Scientist: The target is a bacterial HicB family protein: MGNYDKYTYKTIWSEEDQEFVGLCEEFPSLSYLNPDRHQAYEGIVNLAKDVILDLKSTDEPIPKPHYLDRLHQLTS

The starting antibody Fv, numbered sequentially along its heavy (H:) and light (L:) chains, is: VH: EVQLVESGAEVKKPGSSVKVSCKASGYTFTDYAIHWVRQAPGQGLEWMGGIIPYYDTAYYAQKFQGRVTITADESTSTAYMELSSLRSEDTAVYYCARDGESPPGIMEVWGQGTTVTVSS VL: QSALTQPASVSGSLGQSVTISCTGTSSDVGKLRYLSWYQQHPGKAPNLMIYETKRASGVSNRFSGSKSGNTASLTISGLQAEDEADYYCSSMIKYMRWVFGGGTKLTVL

Computed backbone of the complex, before any changes:
């Protein structure tokens, strides 16, 4: 299943780039920059979706959503 | 300050293996991918592979699949690239590079390179 | 699969501008994801100059990058002798799989 909508996303401000940086915990080497915070967020979500489709096309593993690890820690 | 310090130059015989180290400092080692890029004399840059230490997962260029092993040792903040069955065309400078901090997805910090010479 | 295509060489005179192209000709490189430019002087490690269209920290504003369709361009204005170097584009073709262009030697006349 493509779990991009269950992944943990954030935007941070980059003083060096003078833009927002969209980030995804489950894909640490991905980023999407935009001067508009909302577009940086939407950009990284769409990028993660595209990356998942590419990985599926070659039967490669999809990262497990990190919230599952946090839930496990809380319940154990 | 982020630094990547590579091991010293190597002279190897054909058929042997070489293992180059890349010691990282100045950041949390497990948070960033490490890439390996080589350059034969007079040639261009060639991405060989990389590793994400957080997942302990290595990725390889198809050309090197089966001959390259990339590993990471969190306890020493060191990545390794081992190339086996060496041939003369493996003579090159081998670079490690760290993924970008802000943003990720680029090769932002580079080691100075390790010269490996495969002599016949 | 085709790699990123760059001209083998480009030349320009001091003070002029030059443009180096980088073209992705297949579907997996044609989006030019994480398109970056690296400068390399002889005997030295590559140095990040541009990522997407942004200059890396400490890079002169004489360097600029653009991207349109399947082609990216590096433009260097006000050419100086120190700009004589090899220039490489790179792109992510699949998660954590990267390719470099063949490189462009810039000669400053």
């Amino acid at each position: 299943m493509g779990n991009y909508d269950k992944y943990t996303y954030k935007t941070i401000w980059s003083e060096e780039d003078q833009e927002f940086v969209g980030l995804c915990e489950e894909f640490p080497s991905l980023s999407y920059l935009n001067p508009d915070r909302h577009q940086a967020y939407e950009g990284i979500v769409n990028l993660a979706k595209d990356v998942i489709l590419d990985l599926k096309s070659t039967d490669e593993p999809i990262p497990k959503p990190h919230y599952l690890d946090r839930l496990h820690q809380l319940t154990s | 300050e982020v630094q990547l310090v590579e091991s010293g130059a190597e002279v190897k015989k054909p058929g042997s293996s070489v293992k180059v180290s890349c010691k990282a400092s100045g950041y949390t080692f497990t948070d960033y991918a490490i890439h390996w890029v080589r350059q034969a004399p007079g040639q261009g840059l060639e991405w060989m592979g990389g590793i994400i230490p957080y997942y302990d997962t290595a990725y390889y260029a198809q050309k090197f699949q089966g001959r390259v092993t990339i590993t990471a040792d969190e306890s020493t903040s060191t990545a390794y690239m081992e190339l086996s069955s060496l041939r003369s065309e493996d003579t090159a400078v081998y670079y490690c590079a760290r993924d970008g901090e802000s943003p990720p997805g680029i090769m932002e910090v580079w080691g100075q390179g390790t010269t490996v010479t495969v002599s016949s | 699969q085709s790699a990123l295509t760059q001209p083998a060489s480009v030349s320009g005179s001091l003070g002029q501008s030059v443009t180096i192209s980088c073209t992705g000709t297949s579907s997996d490189v044609g989006k030019l994801r994480y398109l970056s430019w690296y400068q390399q002087h002889p005997g030295k490690a590559p140095n990040l100059m541009i990522y997407e269209t942004k200059r890396a920290s400490g890079v002169s504003n004489r360097f600029s990058g653009s991207k349109s369709g399947n082609t990216a361009s590096l433009t260097i204005s006000g050419l100086q002798a120190e700009d004589e170097a090899d220039y490489y584009c790179s792109s992510m073709i699949k998660y954590m799989r990267w390719v470099f262009g063949g490189g462009t030697k810039l000669t400053v006349l």

Colleague: All structures and outcomes here are computed predictions, not measurements.

Scientist: What does H:Y54I/H:P103I/L:K94G do?

Colleague: It is predicted to weaken binding. Originally, H:Tyr54 rests against target His66 and H:Pro103 against target Leu33, while L:Lys94 in CDR-L3 hydrogen-bonds to target Thr58 and pairs with Glu60. Glycine cannot supply those side-chain interactions, but the variant has no reliable pose, so the cause is uncertain.

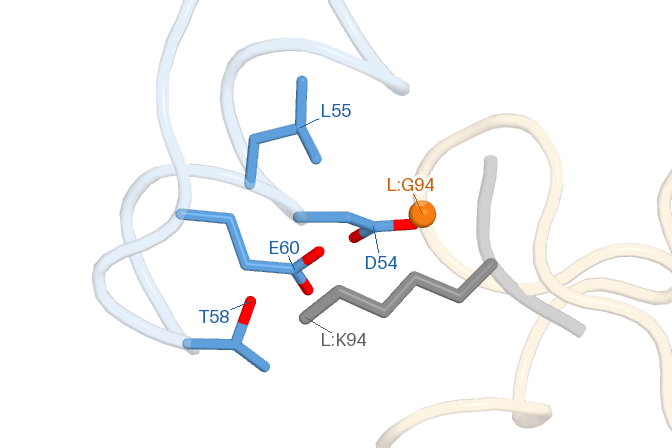
L:K94G near target Asp54, Thr58 and Glu60, with the old side chain gray, the new orange and target residues blue. These views use one predicted model apiece and draw its polar contacts as dashes; the text goes by what most predictions agree on, which may be fewer bonds.

Scientist: And H:Y55D/L:Y34R/L:Y95G?

Colleague: Predicted binding weakens greatly. H:Tyr55 in CDR-H2 contacts target Glu26, Pro28 and His66; L:Tyr34 in CDR-L1 contacts target Leu30, Ser31 and Leu47; L:Tyr95 covers target Phe27, Ser29, Leu30 and Val51. No dependable pose emerges, plausibly because so much aromatic packing disappears at once.

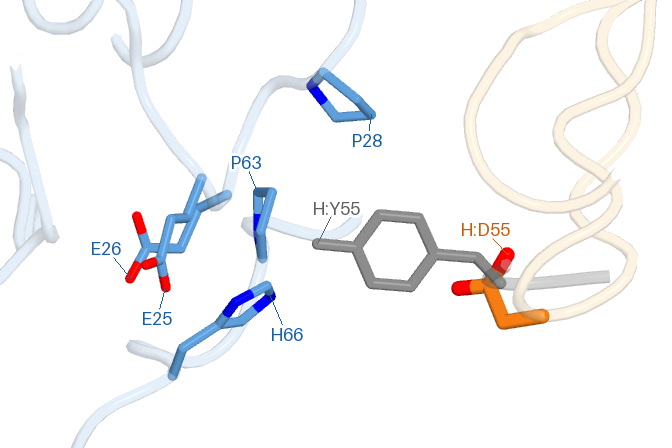
H:Y55D overlaid on the earlier pose, near target Glu26, Pro28 and His66.

Scientist: What about H:S102R/L:Y95D?

Colleague: This is predicted to weaken binding sharply. H:Ser102 in CDR-H3 only grazes the target, whereas L:Tyr95 occupies a largely hydrophobic patch. Burying aspartate there should be costly, though the variant cannot be placed reliably and arginine may contribute.

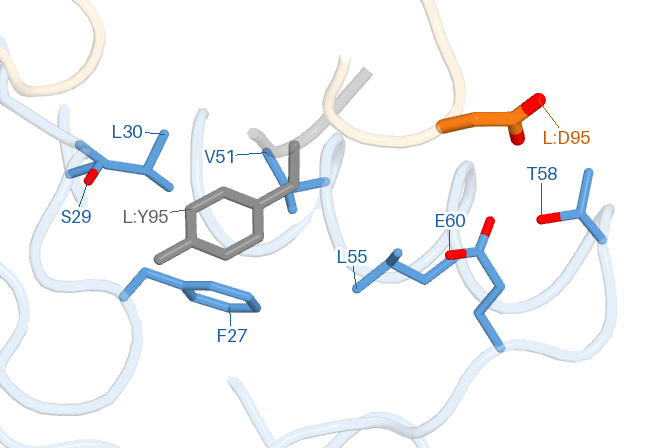
L:Y95D overlaid on the earlier pose, near target Phe27, Leu30 and Val51.

Scientist: How does H:P103A/L:K31L/L:K54G fare?

Colleague: Binding is predicted to weaken substantially. L:Lys31 has no stable contact, but H:Pro103 touches target Leu33 and L:Lys54 in CDR-L2 forms a salt bridge with target Glu19. Shortening both may loosen the hold on these strand residues, although the new arrangement is unresolved.

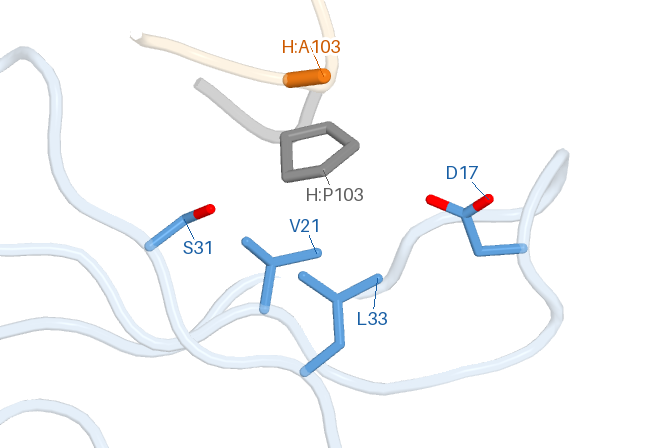
H:P103A near target Val21, Ser31 and Leu33.

Scientist: And H:G105M/L:K54Y/L:Y95L?

Colleague: It is predicted to weaken binding greatly. H:Gly105 makes a backbone-to-backbone hydrogen bond with target Ser29, a close approach that methionine might obstruct. The charge facing target Glu19 and the L:Tyr95 ring also disappear. Without a trustworthy pose, these remain possible explanations.

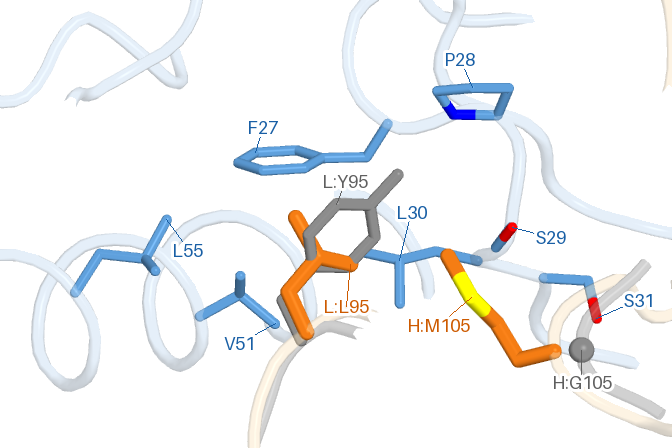
L:Y95L/H:G105M overlaid on the earlier pose, near target Phe27, Ser29 and Leu30.

Scientist: What happens with L:Y51R/L:M92F/L:M96H?

Colleague: Predicted binding is much weaker. The framework residue L:Tyr51 hydrogen-bonds to target Asp17, L:Met92 lies against target Leu30, and L:Met96 brushes target Ser29. Rigid rings may fit poorly where flexible methionines sit, and arginine need not reproduce tyrosine's geometry. The variant's placement is uncertain.

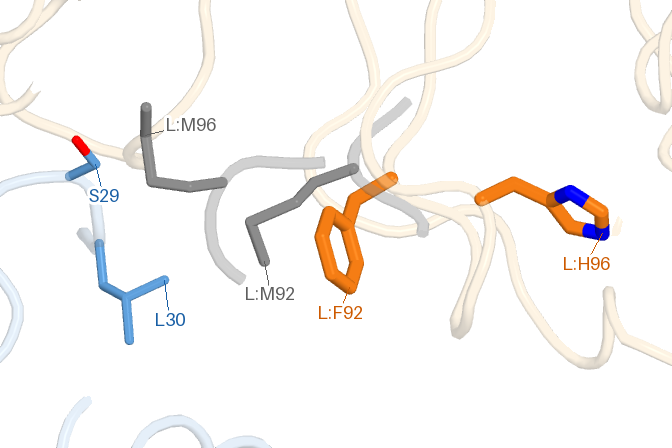
L:M92F/L:M96H overlaid on the earlier pose, near target Ser29 and Leu30.

Scientist: And H:Y55R/H:G105L?

Colleague: The pair is predicted to weaken binding markedly, so the start remains the running best. It removes the ring against target Pro28 and again adds bulk beside target Ser29. Either could explain why no convincing pose appears.

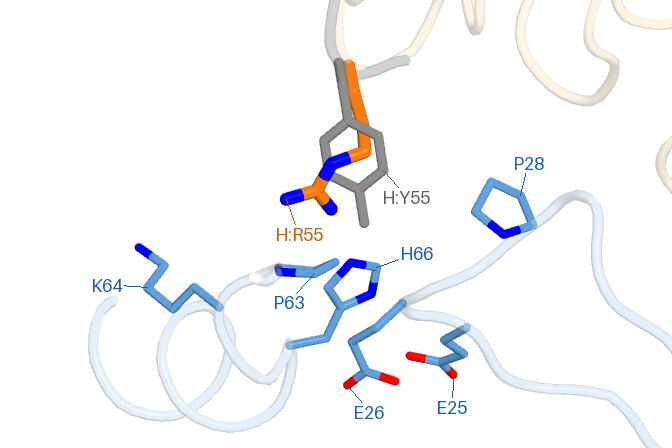
H:Y55R overlaid on the earlier pose, near target Glu26, Pro28 and His66.

Scientist: What about H:Y54I/H:G100K?

Colleague: This is predicted to strengthen binding and becomes the running best. H:Gly100 has no stable contact, whereas H:Lys100 forms a salt bridge with Glu16 in an acidic target loop. H:Ile54 gives up the packing against target His66, and L:Tyr95 gains a hydrogen bond to the target's Ser29 backbone. The new charge pair is the likeliest benefit, though it is not isolated.

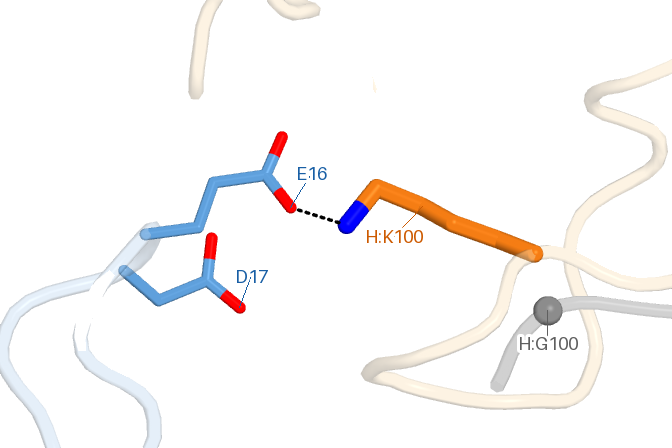
H:G100K near target Glu16 and Asp17.

Scientist: On that background, what does H:Y55E/L:Y34G/L:Y95F do?

Colleague: It is predicted to weaken binding. H:Glu55 only skims target Pro28 and His66, where tyrosine packs, and L:Gly34 loses contact with target Leu30 and Ser31. L:Phe95 loses the bond to target Ser29 but still covers Phe27, Leu30 and Val51, suggesting that the ring can preserve this packing without its hydroxyl.

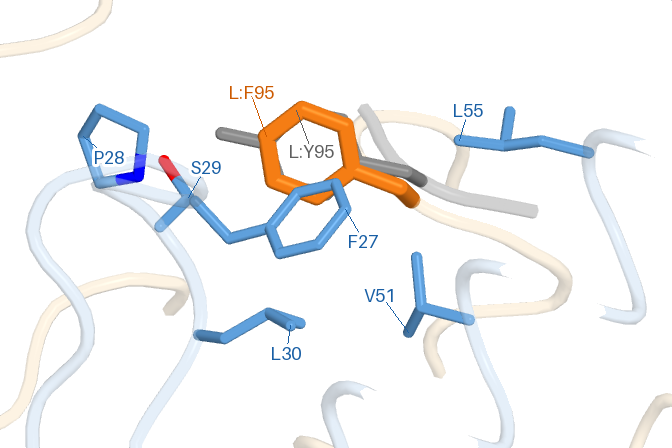
L:Y95F near target Phe27, Ser29, Leu30 and Val51.

Scientist: And L:R33K/L:R97L?

Colleague: Predicted binding weakens. L:Arg33 forms salt bridges with Asp50 and Asp54 on the target helix, while lysine keeps only the packing against target Leu47. L:Leu97 loses arginine's bridge to target Glu60, and L:Met92 and L:Lys94 also shed contacts. Lost charge pairing probably matters, and lysine may lack the reach of arginine's broad tip.

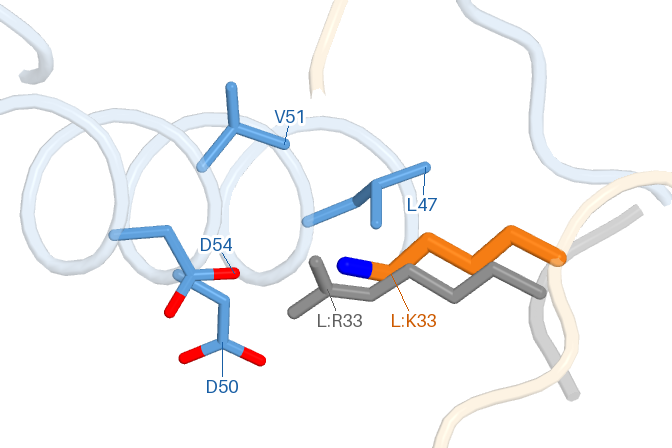
L:R33K near target Leu47, Asp50 and Asp54.

Scientist: How about L:Y34F/L:S57A/L:K94P?

Colleague: These are predicted to weaken binding severely. L:Ser57 is peripheral, but L:Tyr34 bonds to the target's Ser31 backbone, and L:Lys94 engages target Asp54, Leu55, Thr58 and Glu60. Phenylalanine lacks the bonding hydroxyl, and proline could distort CDR-L3. There is no reliable pose to confirm either idea.

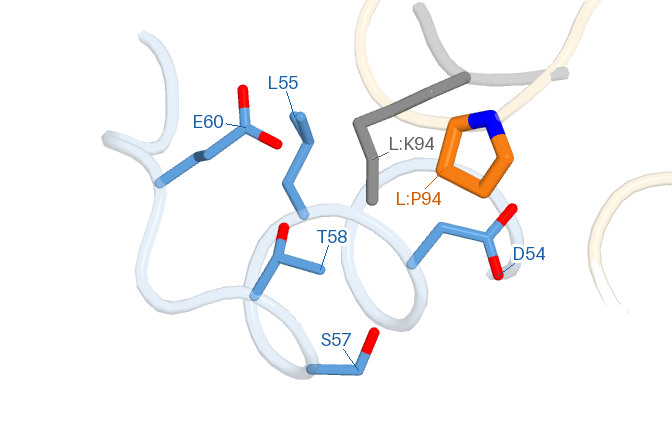
L:K94P overlaid on the earlier pose, near target Asp54, Thr58 and Glu60.

Scientist: And H:P104G/L:R33Y/L:K94G?

Colleague: Binding is predicted to strengthen, and all three carry forward. L:Tyr33 trades arginine's salt bridges for packing against target Tyr32, Leu47 and Asp50, plus hydrogen bonds to Asp50 and the Asn46 backbone. H:Gly104 loses proline's contacts with target Leu23, Ser29 and Ser31, and L:Gly94 hardly reaches the target. The pose shifts, with L:Lys31 now pairing with target Asp50. The glycines may allow a reseating that outweighs the lost contacts.

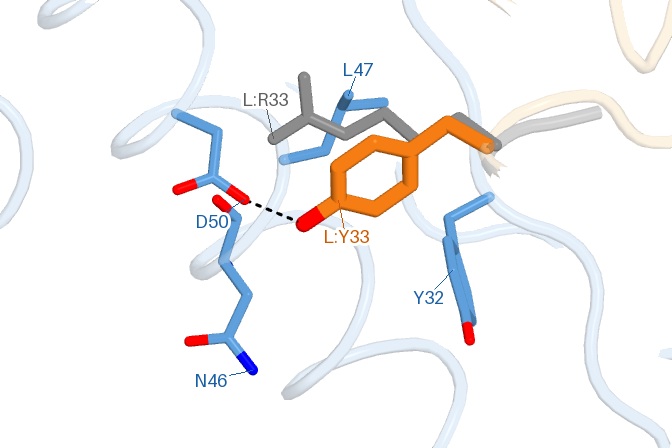
L:R33Y near target Tyr32, Asn46, Leu47 and Asp50, with the old binder overlaid on the new pose.

Scientist: What does H:P103I/H:G104P/L:Y33R do?

Colleague: It is predicted to weaken binding greatly. H:Ile103 and H:Pro104 gain contacts with target Leu33 and Ser29, respectively, and L:Arg33 replaces tyrosine's hydrogen bonds with a bridge to target Asp50. However, L:Tyr95 loses its hold on target Asp54 and Leu55, and H:Glu101 approaches the like-charged target Glu16. These mixed changes do not clearly explain so large a drop.

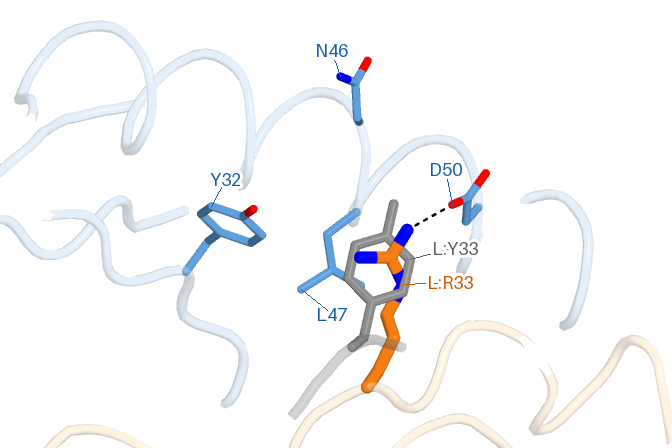
L:Y33R near target Tyr32, Asn46, Leu47 and Asp50.

Scientist: And H:P103L/L:Y33R/L:G94K?

Colleague: This variant is predicted to strengthen binding and becomes the running best. H:Leu103 packs against target Ser31 and Leu33, where proline has no stable contact. L:Arg33 pairs with target Asp54, L:Lys94 bonds to target Ser57, and H:Ser102 gains hydrogen bonds to target Asp17 and Ser31. The previous variant shares L:Y33R, so the difference presumably lies in H:Leu103, the retained H:Gly104 or L:Lys94.

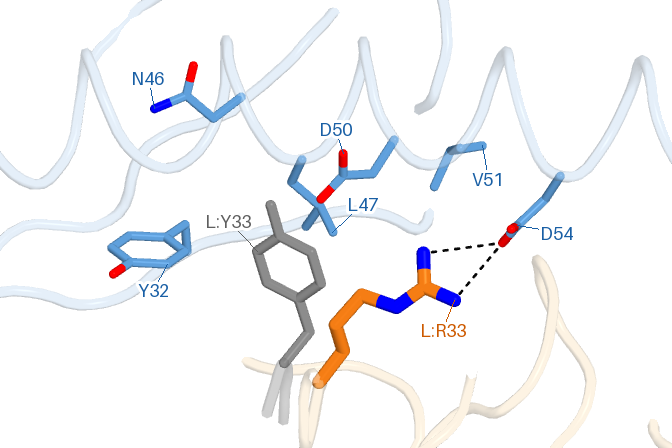
L:Y33R near target Leu47, Asp50, Val51 and Asp54.

Scientist: What about L:K31N/L:K54F/L:Y95L?

Colleague: Predicted binding weakens sharply. The two lysines form salt bridges with target Asp50 and Glu19, which neutral replacements cannot keep. Leucine may also cover target Phe27, Leu30, Val51 and Leu55 less well than L:Tyr95, though the new geometry is unresolved.

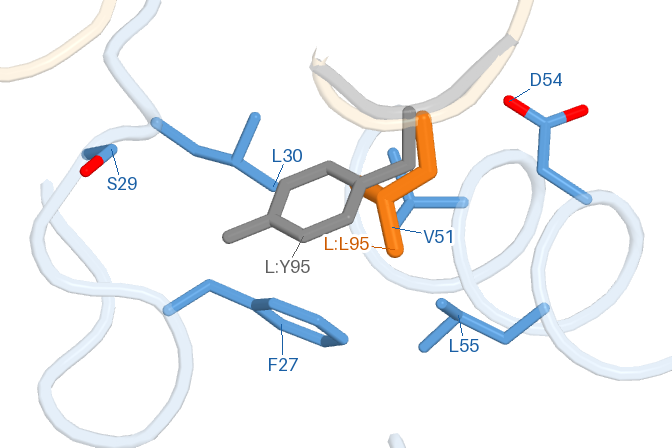
L:Y95L overlaid on the earlier pose, near target Phe27, Leu30, Val51 and Leu55.

Scientist: And H:K100I/L:Y95T?

Colleague: Together they are predicted to weaken binding greatly. H:Lys100 now pairs with both target Glu16 and Asp17, and isoleucine removes that charge. Threonine is probably too small to span the patch under L:Tyr95. No credible pose remains.

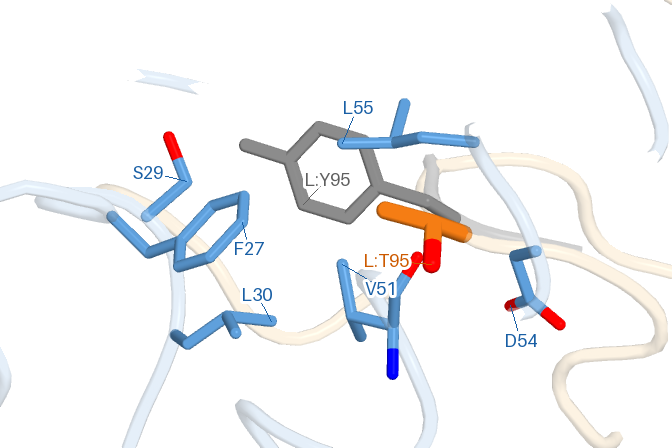
L:Y95T overlaid on the earlier pose, near target Phe27, Leu30, Val51 and Leu55.

Scientist: How does H:Y55F/L:Y51E/L:Y95E fare?

Colleague: Much weaker binding is predicted. H:Phe55 could plausibly keep tyrosine's packing against target Pro28, but the glutamates replace tyrosines that contact target Asp17 and Asp54. Repulsion and lost packing are reasonable suspects, although the variant cannot be positioned with confidence.

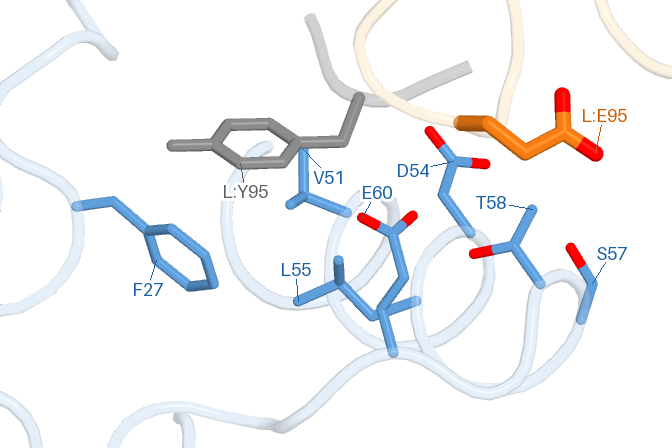
L:Y95E overlaid on the earlier pose, near target Phe27, Val51, Asp54 and Glu60.

Scientist: And H:Y55L/H:Y59R/H:S102R?

Colleague: It is predicted to weaken binding substantially. H:Leu55 still meets target Pro28, and H:Arg59, like the tyrosine it replaces, only grazes target Glu60. H:Arg102 loses serine's hydrogen bonds to target Asp17 and Ser31, while L:Tyr51 loses packing against that aspartate. H:Arg102 may simply be too large, despite its complementary charge.

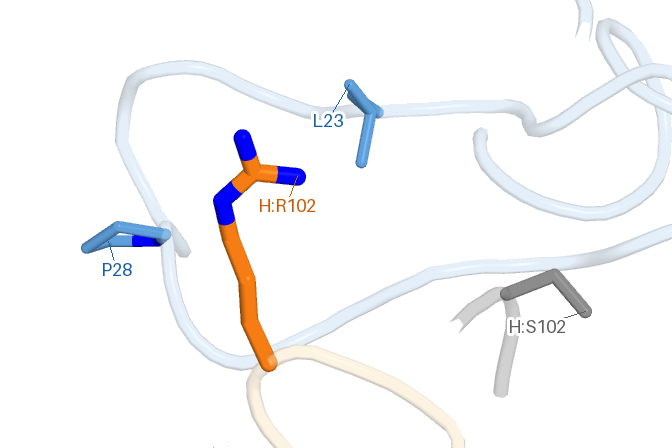
H:S102R near target Leu23 and Pro28, with the old binder overlaid on the new pose.

Scientist: Which design is best overall?

Colleague: The one carrying H:Y54I/H:G100K/H:P103L/H:P104G, with its light chain back at the starting sequence. It is predicted to bind much more strongly than the start, with moderate confidence in the interface: VH: EVQLVESGAEVKKPGSSVKVSCKASGYTFTDYAIHWVRQAPGQGLEWMGGIIPIYDTAYYAQKFQGRVTITADESTSTAYMELSSLRSEDTAVYYCARDKESLGGIMEVWGQGTTVTVSS VL: QSALTQPASVSGSLGQSVTISCTGTSSDVGKLRYLSWYQQHPGKAPNLMIYETKRASGVSNRFSGSKSGNTASLTISGLQAEDEADYYCSSMIKYMRWVFGGGTKLTVL

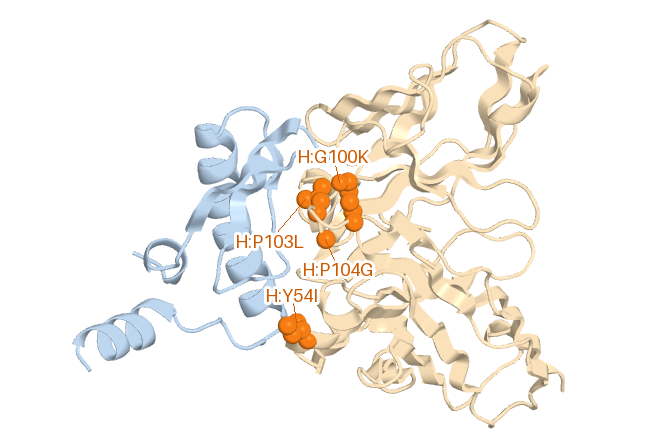
The final complex, with the target pale blue, the binder pale orange and side chains differing from the start as orange spheres.

Scientist: What does this target want from a binder?

Colleague: The predictions favor aromatic packing flanked by well-placed positive charges, though every variant combines substitutions, so individual roles are inferred. L:Tyr95 covers target Phe27, Leu30, Val51 and Leu55, while L:Tyr34 and L:Tyr51 combine packing with hydrogen bonds. H:Lys100 and L:Lys54 meet target Glu16, Asp17 and Glu19, and L:Lys31, L:Arg33 and L:Arg97 meet target Asp50, Asp54 and Glu60. Tyrosine also appears workable in place of L:Arg33. In CDR-H3, the favored combination is small, polar H:Ser102, hydrophobic H:Leu103, and flexible H:Gly104 and H:Gly105.

The predictions disfavor nonaromatic replacements for L:Tyr95, acidic replacements for the contacting tyrosines, removing the charge of H:Lys100 or L:Lys54, and adding bulk at H:Ser102 or H:Gly105.